# Nanobody mutations against a HicB-like antitoxin

The target is the HicB-like antitoxin of toxin-antitoxin system domain-containing protein from *Bradyrhizobium*.

Target sequence: MDVTYYVALPFVIADDGLAAGEAVECLSANAAVMRAEALSRKPGCAGAVAFSRTGDPSSGDFSDAKLIRKFGEVPDDLSTL

Starting nanobody, with both chains numbered sequentially: QVQLQESGGGLVQPGGSLRLSCAASGFTFSAAMMSWVRQAPGEGREWVSFIILLNGRAYYADSVKGRFTIARDNVKNTLYLLMDSLKSDDTAVYYCAKQSLLARASPGWYWGQGTQVTVSS

In silico complex, binder last:
Amino acid sequence: MDVTYYVALPFVIADDGLAAGEAVECLSANAAVMRAEALSRKPGCAGAVAFSRTGDPSSGDFSDAKLIRKFGEVPDDLSTL
Amino acid sequence: QVQLQESGGGLVQPGGSLRLSCAASGFTFSAAMMSWVRQAPGEGREWVSFIILLNGRAYYADSVKGRFTIARDNVKNTLYLLMDSLKSDDTAVYYCAKQSLLARASPGWYWGQGTQVTVSS
């Protein structure tokens, strides 16, 4: 049985560009999208992303790492998430 | 750049304990899903455990369940594997691993260099 978790991650303006803020776990893809949009509108927040990750506890394989949506200003290279 | 460095391996007797550490940098640690994977001589890599770093929910292979505990410190960006009741079958190089979000990126996974655990009497 696969385990999927959903994340909304804001990015804030820092001295050297954009820095990740506090990640928020969400119950669904739609919830993560709505939360990321709301986070992107907060003062001090430049943008946000909604994404998911999936793992298989029976084999440990990770599949379906997925960027769902971006809002506002986010880093060009998201491979480090 | 993603960097993973394992440490804490060594030689132990059956029934012994070890704590492995994985110092991580170059990514948003608390938003990642990470795992421990081991490889015994002459065998393929075997998944040991994974954890959702944001909430601490952890999962284990049947071969280690009840004996191993995966843990994290989101402040220190460090992943741990606490190994108890070690058996000769646990002898392997242990790697921590992180999946790339962009599945088409190469590599699709980031690995450390590994730390040797040897269980022998």

All structures here are computer models, and the effects on binding are predicted from them rather than measured.

## CDR1 and CDR2

What does Thr28Trp do in the binder's CDR1? Predicted affinity holds steady. Threonine rests against target Ala20, while tryptophan also reaches target Phe11, Pro75 and Leu81, to no evident benefit. The starting design remains the template, the best design so far, on which each round builds.

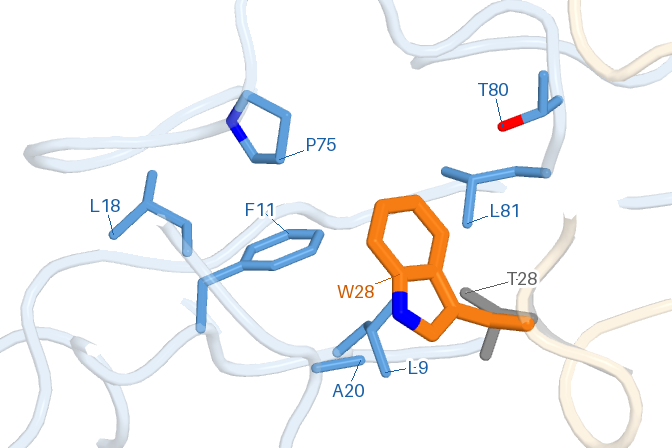
Thr28Trp, with the old side chain gray, the new one orange, and target residues including Phe11, Ala20, Pro75 and Leu81 blue. In every panel, a dashed line is a polar contact in that particular model; the text follows the consensus of the predictions, so the two can differ.

How does Ala31Leu fare in the same loop? The modelled interface improves, and the mutation is kept. Alanine's backbone hydrogen bonds to target Tyr5 and Arg53 give way to leucine packing against target Leu9 and Leu81. Covering these nonpolar side chains probably outweighs the lost bonds.

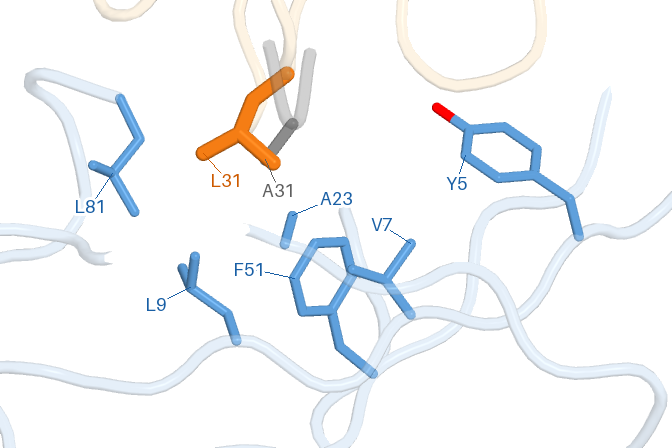
Ala31Leu among target Tyr5, Leu9 and Leu81.

What about Ile52Phe in CDR2? It is predicted to boost binding and joins the template. Both side chains lie against target Tyr5, but an aromatic ring may fit that tyrosine better. The gain comes even though binder Arg57 loses its salt bridge to target Glu25.

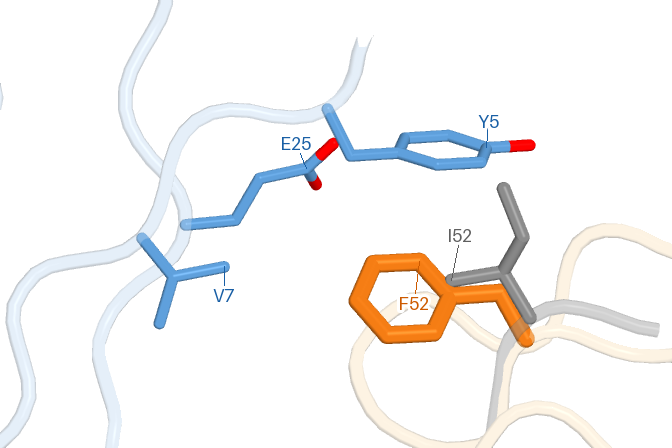
Ile52Phe beside target Tyr5, Val7 and Glu25.

What happens when Thr28Ile accompanies Asn55Ser in CDR2? Predicted affinity falls sharply. The binder shifts, position 28 loses its faint contacts, and serine only grazes target Glu25, which asparagine hydrogen-bonds. Serine's shorter reach may matter, but this round cannot separate the mutations.

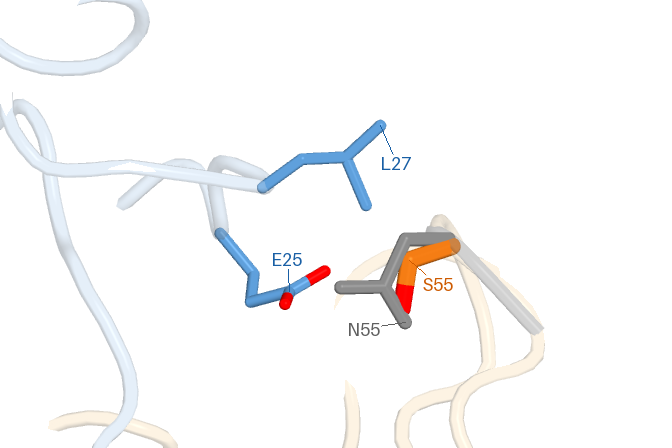
Asn55Ser near target Glu25 and Leu27, with the old binder laid onto the new pose.

And Thr28Asn alone? It is predicted to impair binding, so threonine stays. Threonine brushes target Ala20, Thr80 and Leu81, and asparagine only Ala20. Such marginal contacts do not readily explain the result.

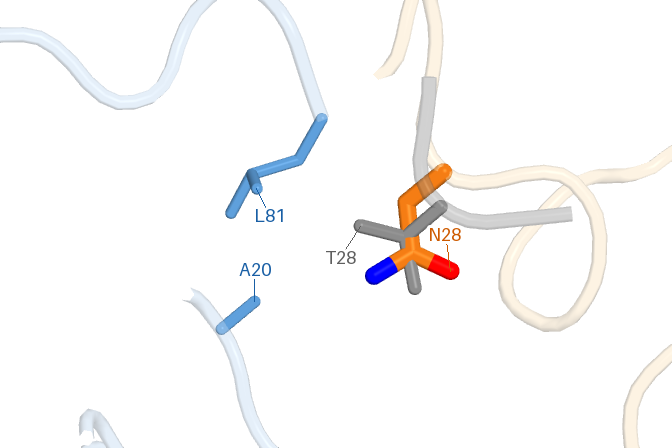
Thr28Asn near target Ala20 and Leu81.

What follows from Tyr59Asn in CDR2? The modelled interface deteriorates greatly. Tyrosine lies against target Pro57, whereas the variant cannot be placed reliably on the target. Aromatic rings pack well on proline, and a small amide is probably a poor substitute.

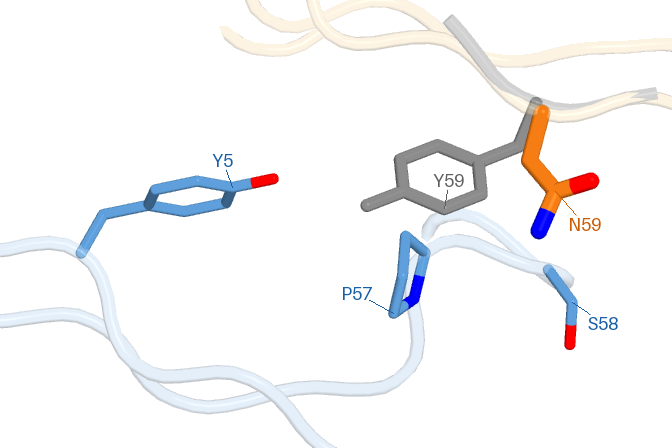
Tyr59Asn laid onto the earlier pose, near target Tyr5, Pro57 and Ser58.

How does CDR2 respond to Phe50Trp with Phe52Met? The pair is predicted to be very harmful. Tryptophan keeps the contacts with target Pro57, Gly60 and Phe62 and adds a hydrogen bond to the Pro57 backbone, while methionine still meets target Tyr5. Elsewhere, binder Met33 and Trp47 lose target Arg53 and Ser58, respectively, so the pair may disturb neighboring packing.

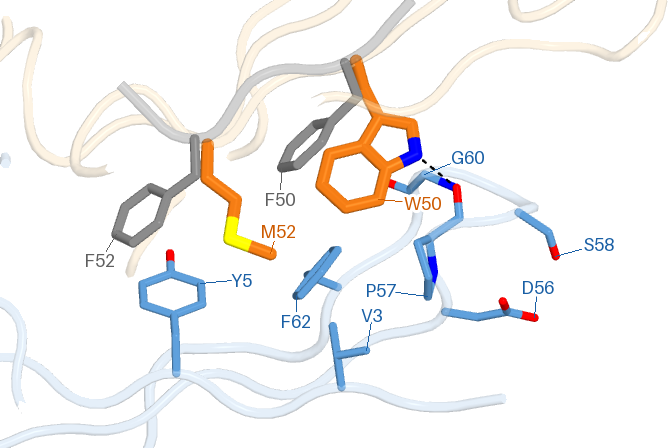
Phe50Trp and Phe52Met with target Tyr5, Pro57, Gly60 and Phe62.

## CDR3 and its neighboring loops

What comes of Leu54Met in CDR2 with Arg104His in CDR3? Predicted affinity drops steeply. Methionine retains leucine's contacts with target Val7, Ala23 and Glu25, and neither residue at 104 has a steady partner. Packing lost elsewhere, including binder Phe50 on target Pro57 and binder Asn55 on target Glu25, may contribute.

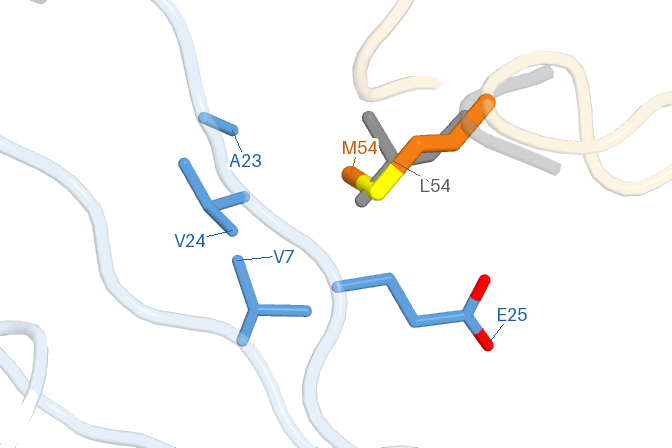
Leu54Met beside target Val7, Ala23, Val24 and Glu25.

How does Gln99Lys perform in CDR3? It is predicted to diminish binding. Lysine still packs against target Phe62 and bonds to its backbone, but loses glutamine's hydrogen bond and packing with target Asp61. Geometry seems to count for more here than a charge opposite to the aspartate's.

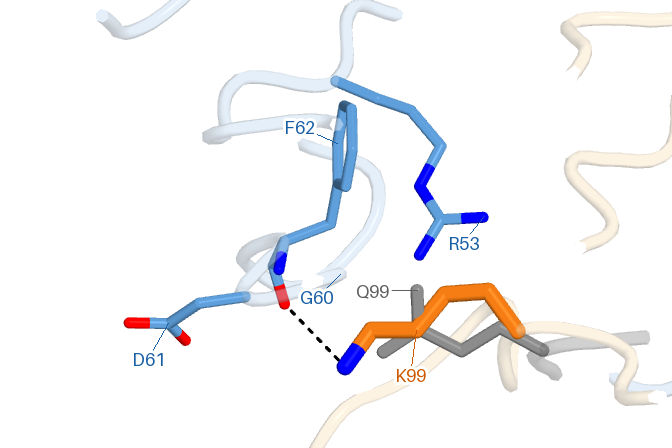
Gln99Lys with target Arg53, Asp61 and Phe62.

What if Gln99Arg is paired with Leu54Ile? The modelled interface deteriorates badly, and no dependable pose emerges. In the template, Leu54 meets target Val7, Ala23 and Glu25, and Gln99 bonds to target Asp61 and Phe62. Isoleucine's earlier branch point or arginine's bulk and charge could upset these fits.

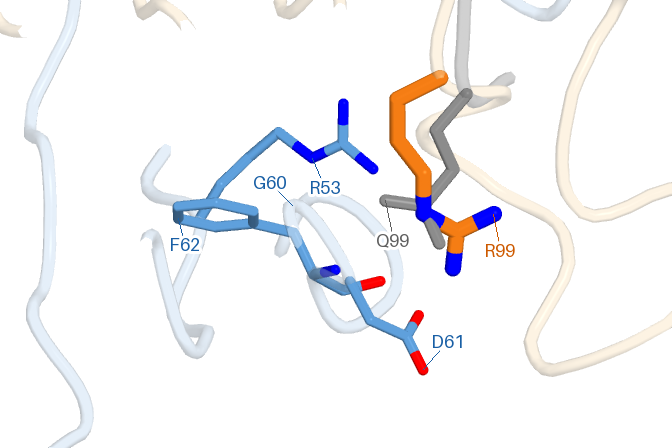
Gln99Arg laid onto the earlier pose, near target Arg53, Asp61 and Phe62.

What do two acids, Met33Asp in CDR1 and Gln99Glu, bring? They are predicted to impair binding severely, and the binder's placement becomes uncertain. Aspartate probably cannot replace methionine's packing against target Tyr5, Arg53 and Phe62, while glutamate may repel target Asp61, glutamine's partner.

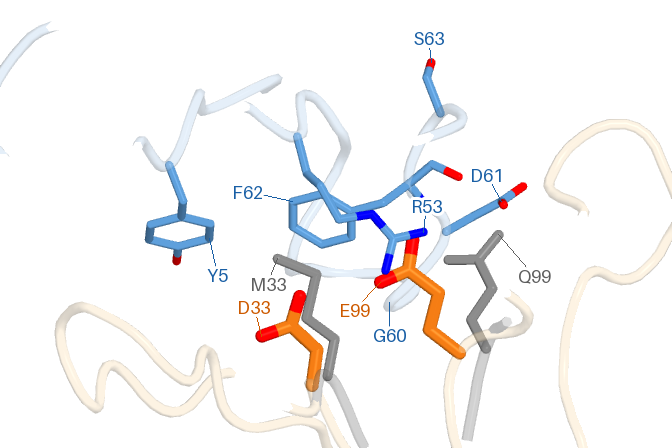
Met33Asp and Gln99Glu laid onto the earlier pose, near target Tyr5, Arg53, Asp61 and Phe62.

How do Arg104Lys and Pro107Glu affect CDR3? Predicted affinity rises strongly, and both enter the template. Neither old residue has a steady contact, but lysine packs against target Asp64, a suitable charge partner, and glutamate skims target Ser79. The pose shifts: binder Phe52 gains target Val3 and Phe62, while binder Gln99 loses its bond to target Asp61. Removing proline may let the loop settle differently, though neither mutation can be credited alone.

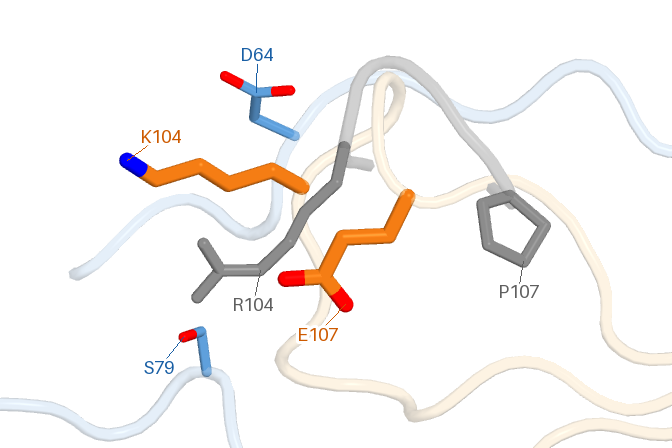
Arg104Lys and Pro107Glu near target Asp64 and Ser79, with the old binder laid onto the new pose.

What does Leu54Val do to this template's CDR2? It is predicted to diminish binding greatly. Leucine spans target Tyr5, Ala23, Val24 and Glu25, whereas the shorter valine reaches only Ala23. Methionine and isoleucine also fare poorly here, albeit in pairs, suggesting that leucine's shape matters beyond its hydrophobicity.

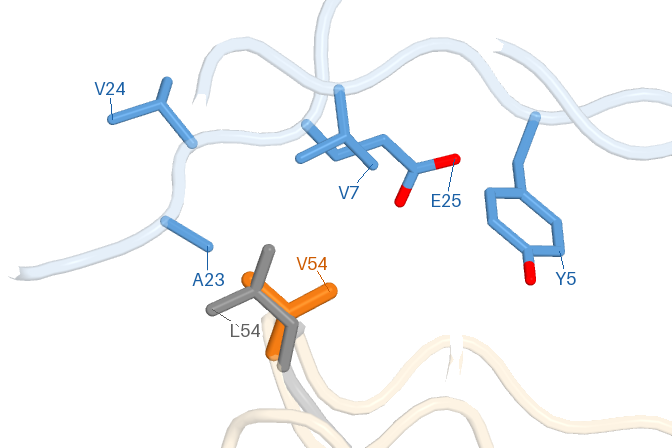
Leu54Val with target Tyr5, Ala23, Val24 and Glu25.

What is the effect of Leu102Asp in CDR3? Predicted affinity plunges. Leucine sits against target Phe51, Leu78 and Leu81, while the variant finds no convincing position. Burying a charge in this hydrophobic patch would likely be costly.

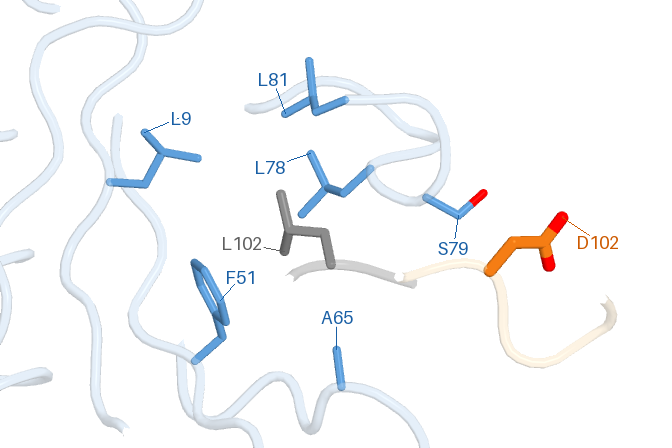
Leu102Asp laid onto the earlier pose, near target Phe51, Leu78 and Leu81.

And Leu101Glu, next door? It is predicted to be very harmful. Leucine packs against target Tyr5, Phe51 and Arg53, and its backbone bonds to that arginine. Glutamate forms no salt bridge there, merely brushing target Asp64 and Ser79 in a shifted pose. The aromatic surroundings probably disfavor its charge.

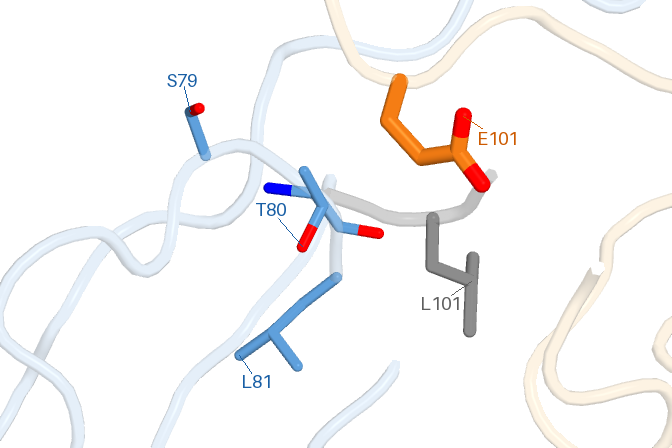
Leu101Glu near target Ser79, Thr80 and Leu81, with the old binder laid onto the new pose.

Where do Lys104Arg and Ser106Asp lead in CDR3? The pair is predicted to be harmless but no help, so the template stands. Arginine lightly touches target Arg53 and Asp64 in place of lysine's packing on Asp64, and position 106 loses its faint contact with that aspartate. This suggests that lysine is not essential at 104.

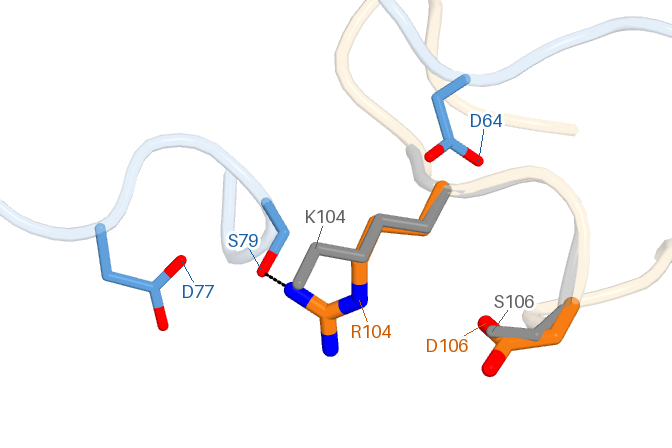
Lys104Arg and Ser106Asp near target Asp64, Asp77 and Ser79.

How does an aromatic mutation, Leu101Tyr, compare? The modelled interface deteriorates sharply. Tyrosine keeps target Tyr5 and Phe51 but trades Arg53 for Val7, and its backbone bond moves to Tyr5. Binder Asn55 also loses its hydrogen bonds to target Tyr5. Taken with the glutamate result, this implies a site suited to a medium-sized nonpolar residue.

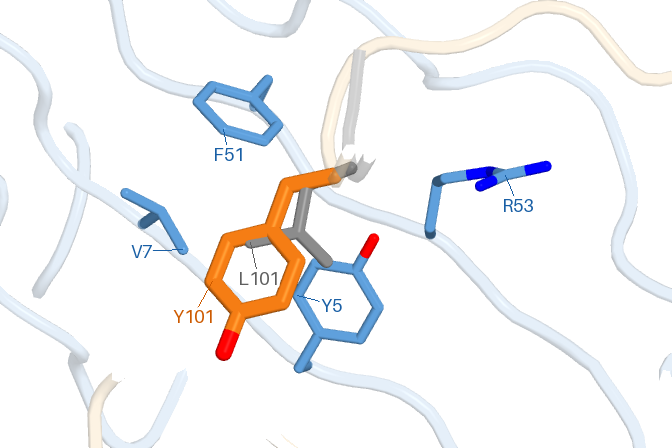
Leu101Tyr among target Tyr5, Val7, Phe51 and Arg53.

## Around target Glu25 and Leu81

What does Asn55Ser do by itself? It is predicted to impair binding strongly. Asparagine packs against target Tyr5 and Glu25 and bonds to Tyr5 through both backbone and side chain. Serine offers only a hydrogen bond to Glu25, apparently too little to replace that network.

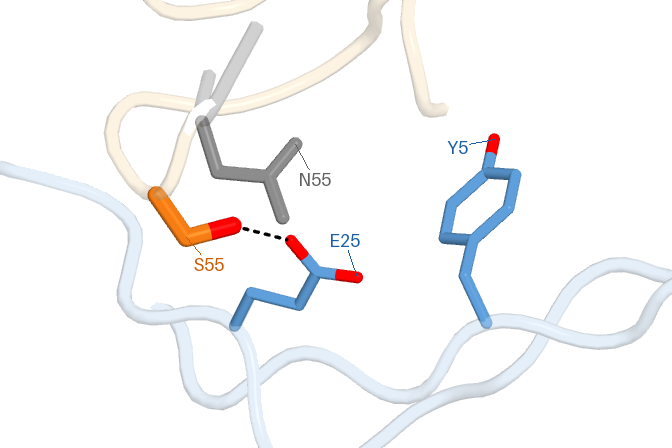
Asn55Ser beside target Tyr5 and Glu25.

What results from Arg57Tyr in CDR2 with Leu102Thr? Predicted affinity falls a long way, and neither is kept. The pose shifts, and tyrosine finds no lasting contact where the template's arginine forms a salt bridge with target Glu25. The smaller, polar threonine meets target Ser79 instead of Phe51, Leu78 and Leu81. Either loss could be responsible.

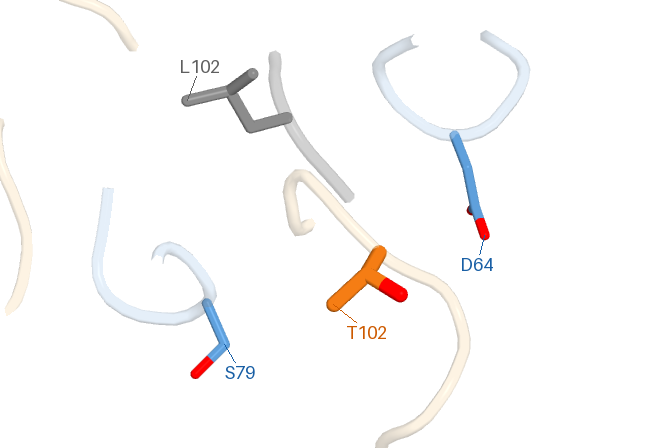
Leu102Thr near target Asp64 and Ser79, with the old binder laid onto the new pose.

## The whole interface

The best design carries Ala31Leu, Ile52Phe, Arg104Lys and Pro107Glu. Its interface is modelled with confidence, and it is predicted to bind far better than the start.

Its sequence: QVQLQESGGGLVQPGGSLRLSCAASGFTFSLAMMSWVRQAPGEGREWVSFIFLLNGRAYYADSVKGRFTIARDNVKNTLYLLMDSLKSDDTAVYYCAKQSLLAKASEGWYWGQGTQVTVSS

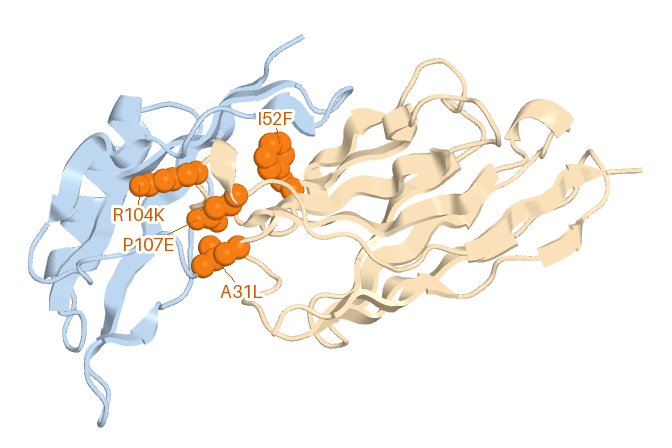
The final complex, with the target pale blue, the binder pale orange and the side chains that differ from the start as orange spheres.

The predictions favor closely fitted hydrophobic side chains. Binder Leu31 covers target Leu9 and Leu81, binder Leu54 covers target Tyr5 and Ala23 through Glu25, and binder Leu101 and Leu102 gather around target Phe51. Binder Met33 lies on target Arg53 and Phe62, while aromatic rings at binder positions 50, 52 and 59 share target Val3, Tyr5, Pro57 and Phe62.

Among polar residues, the models favor binder Asn55 bonding to target Tyr5, binder Arg57 pairing with target Glu25, and a neutral glutamine at 99, which ends up bonding to target Arg53. They also favor Glu107 together with a basic residue at 104, near target Asp64.

The predictions argue against acids at binder positions 101 and 102, tyrosine at 101, lysine at 99, and shorter side chains at 54, 55 and 59. Extra contact alone, as with tryptophan at 28, need not raise predicted affinity.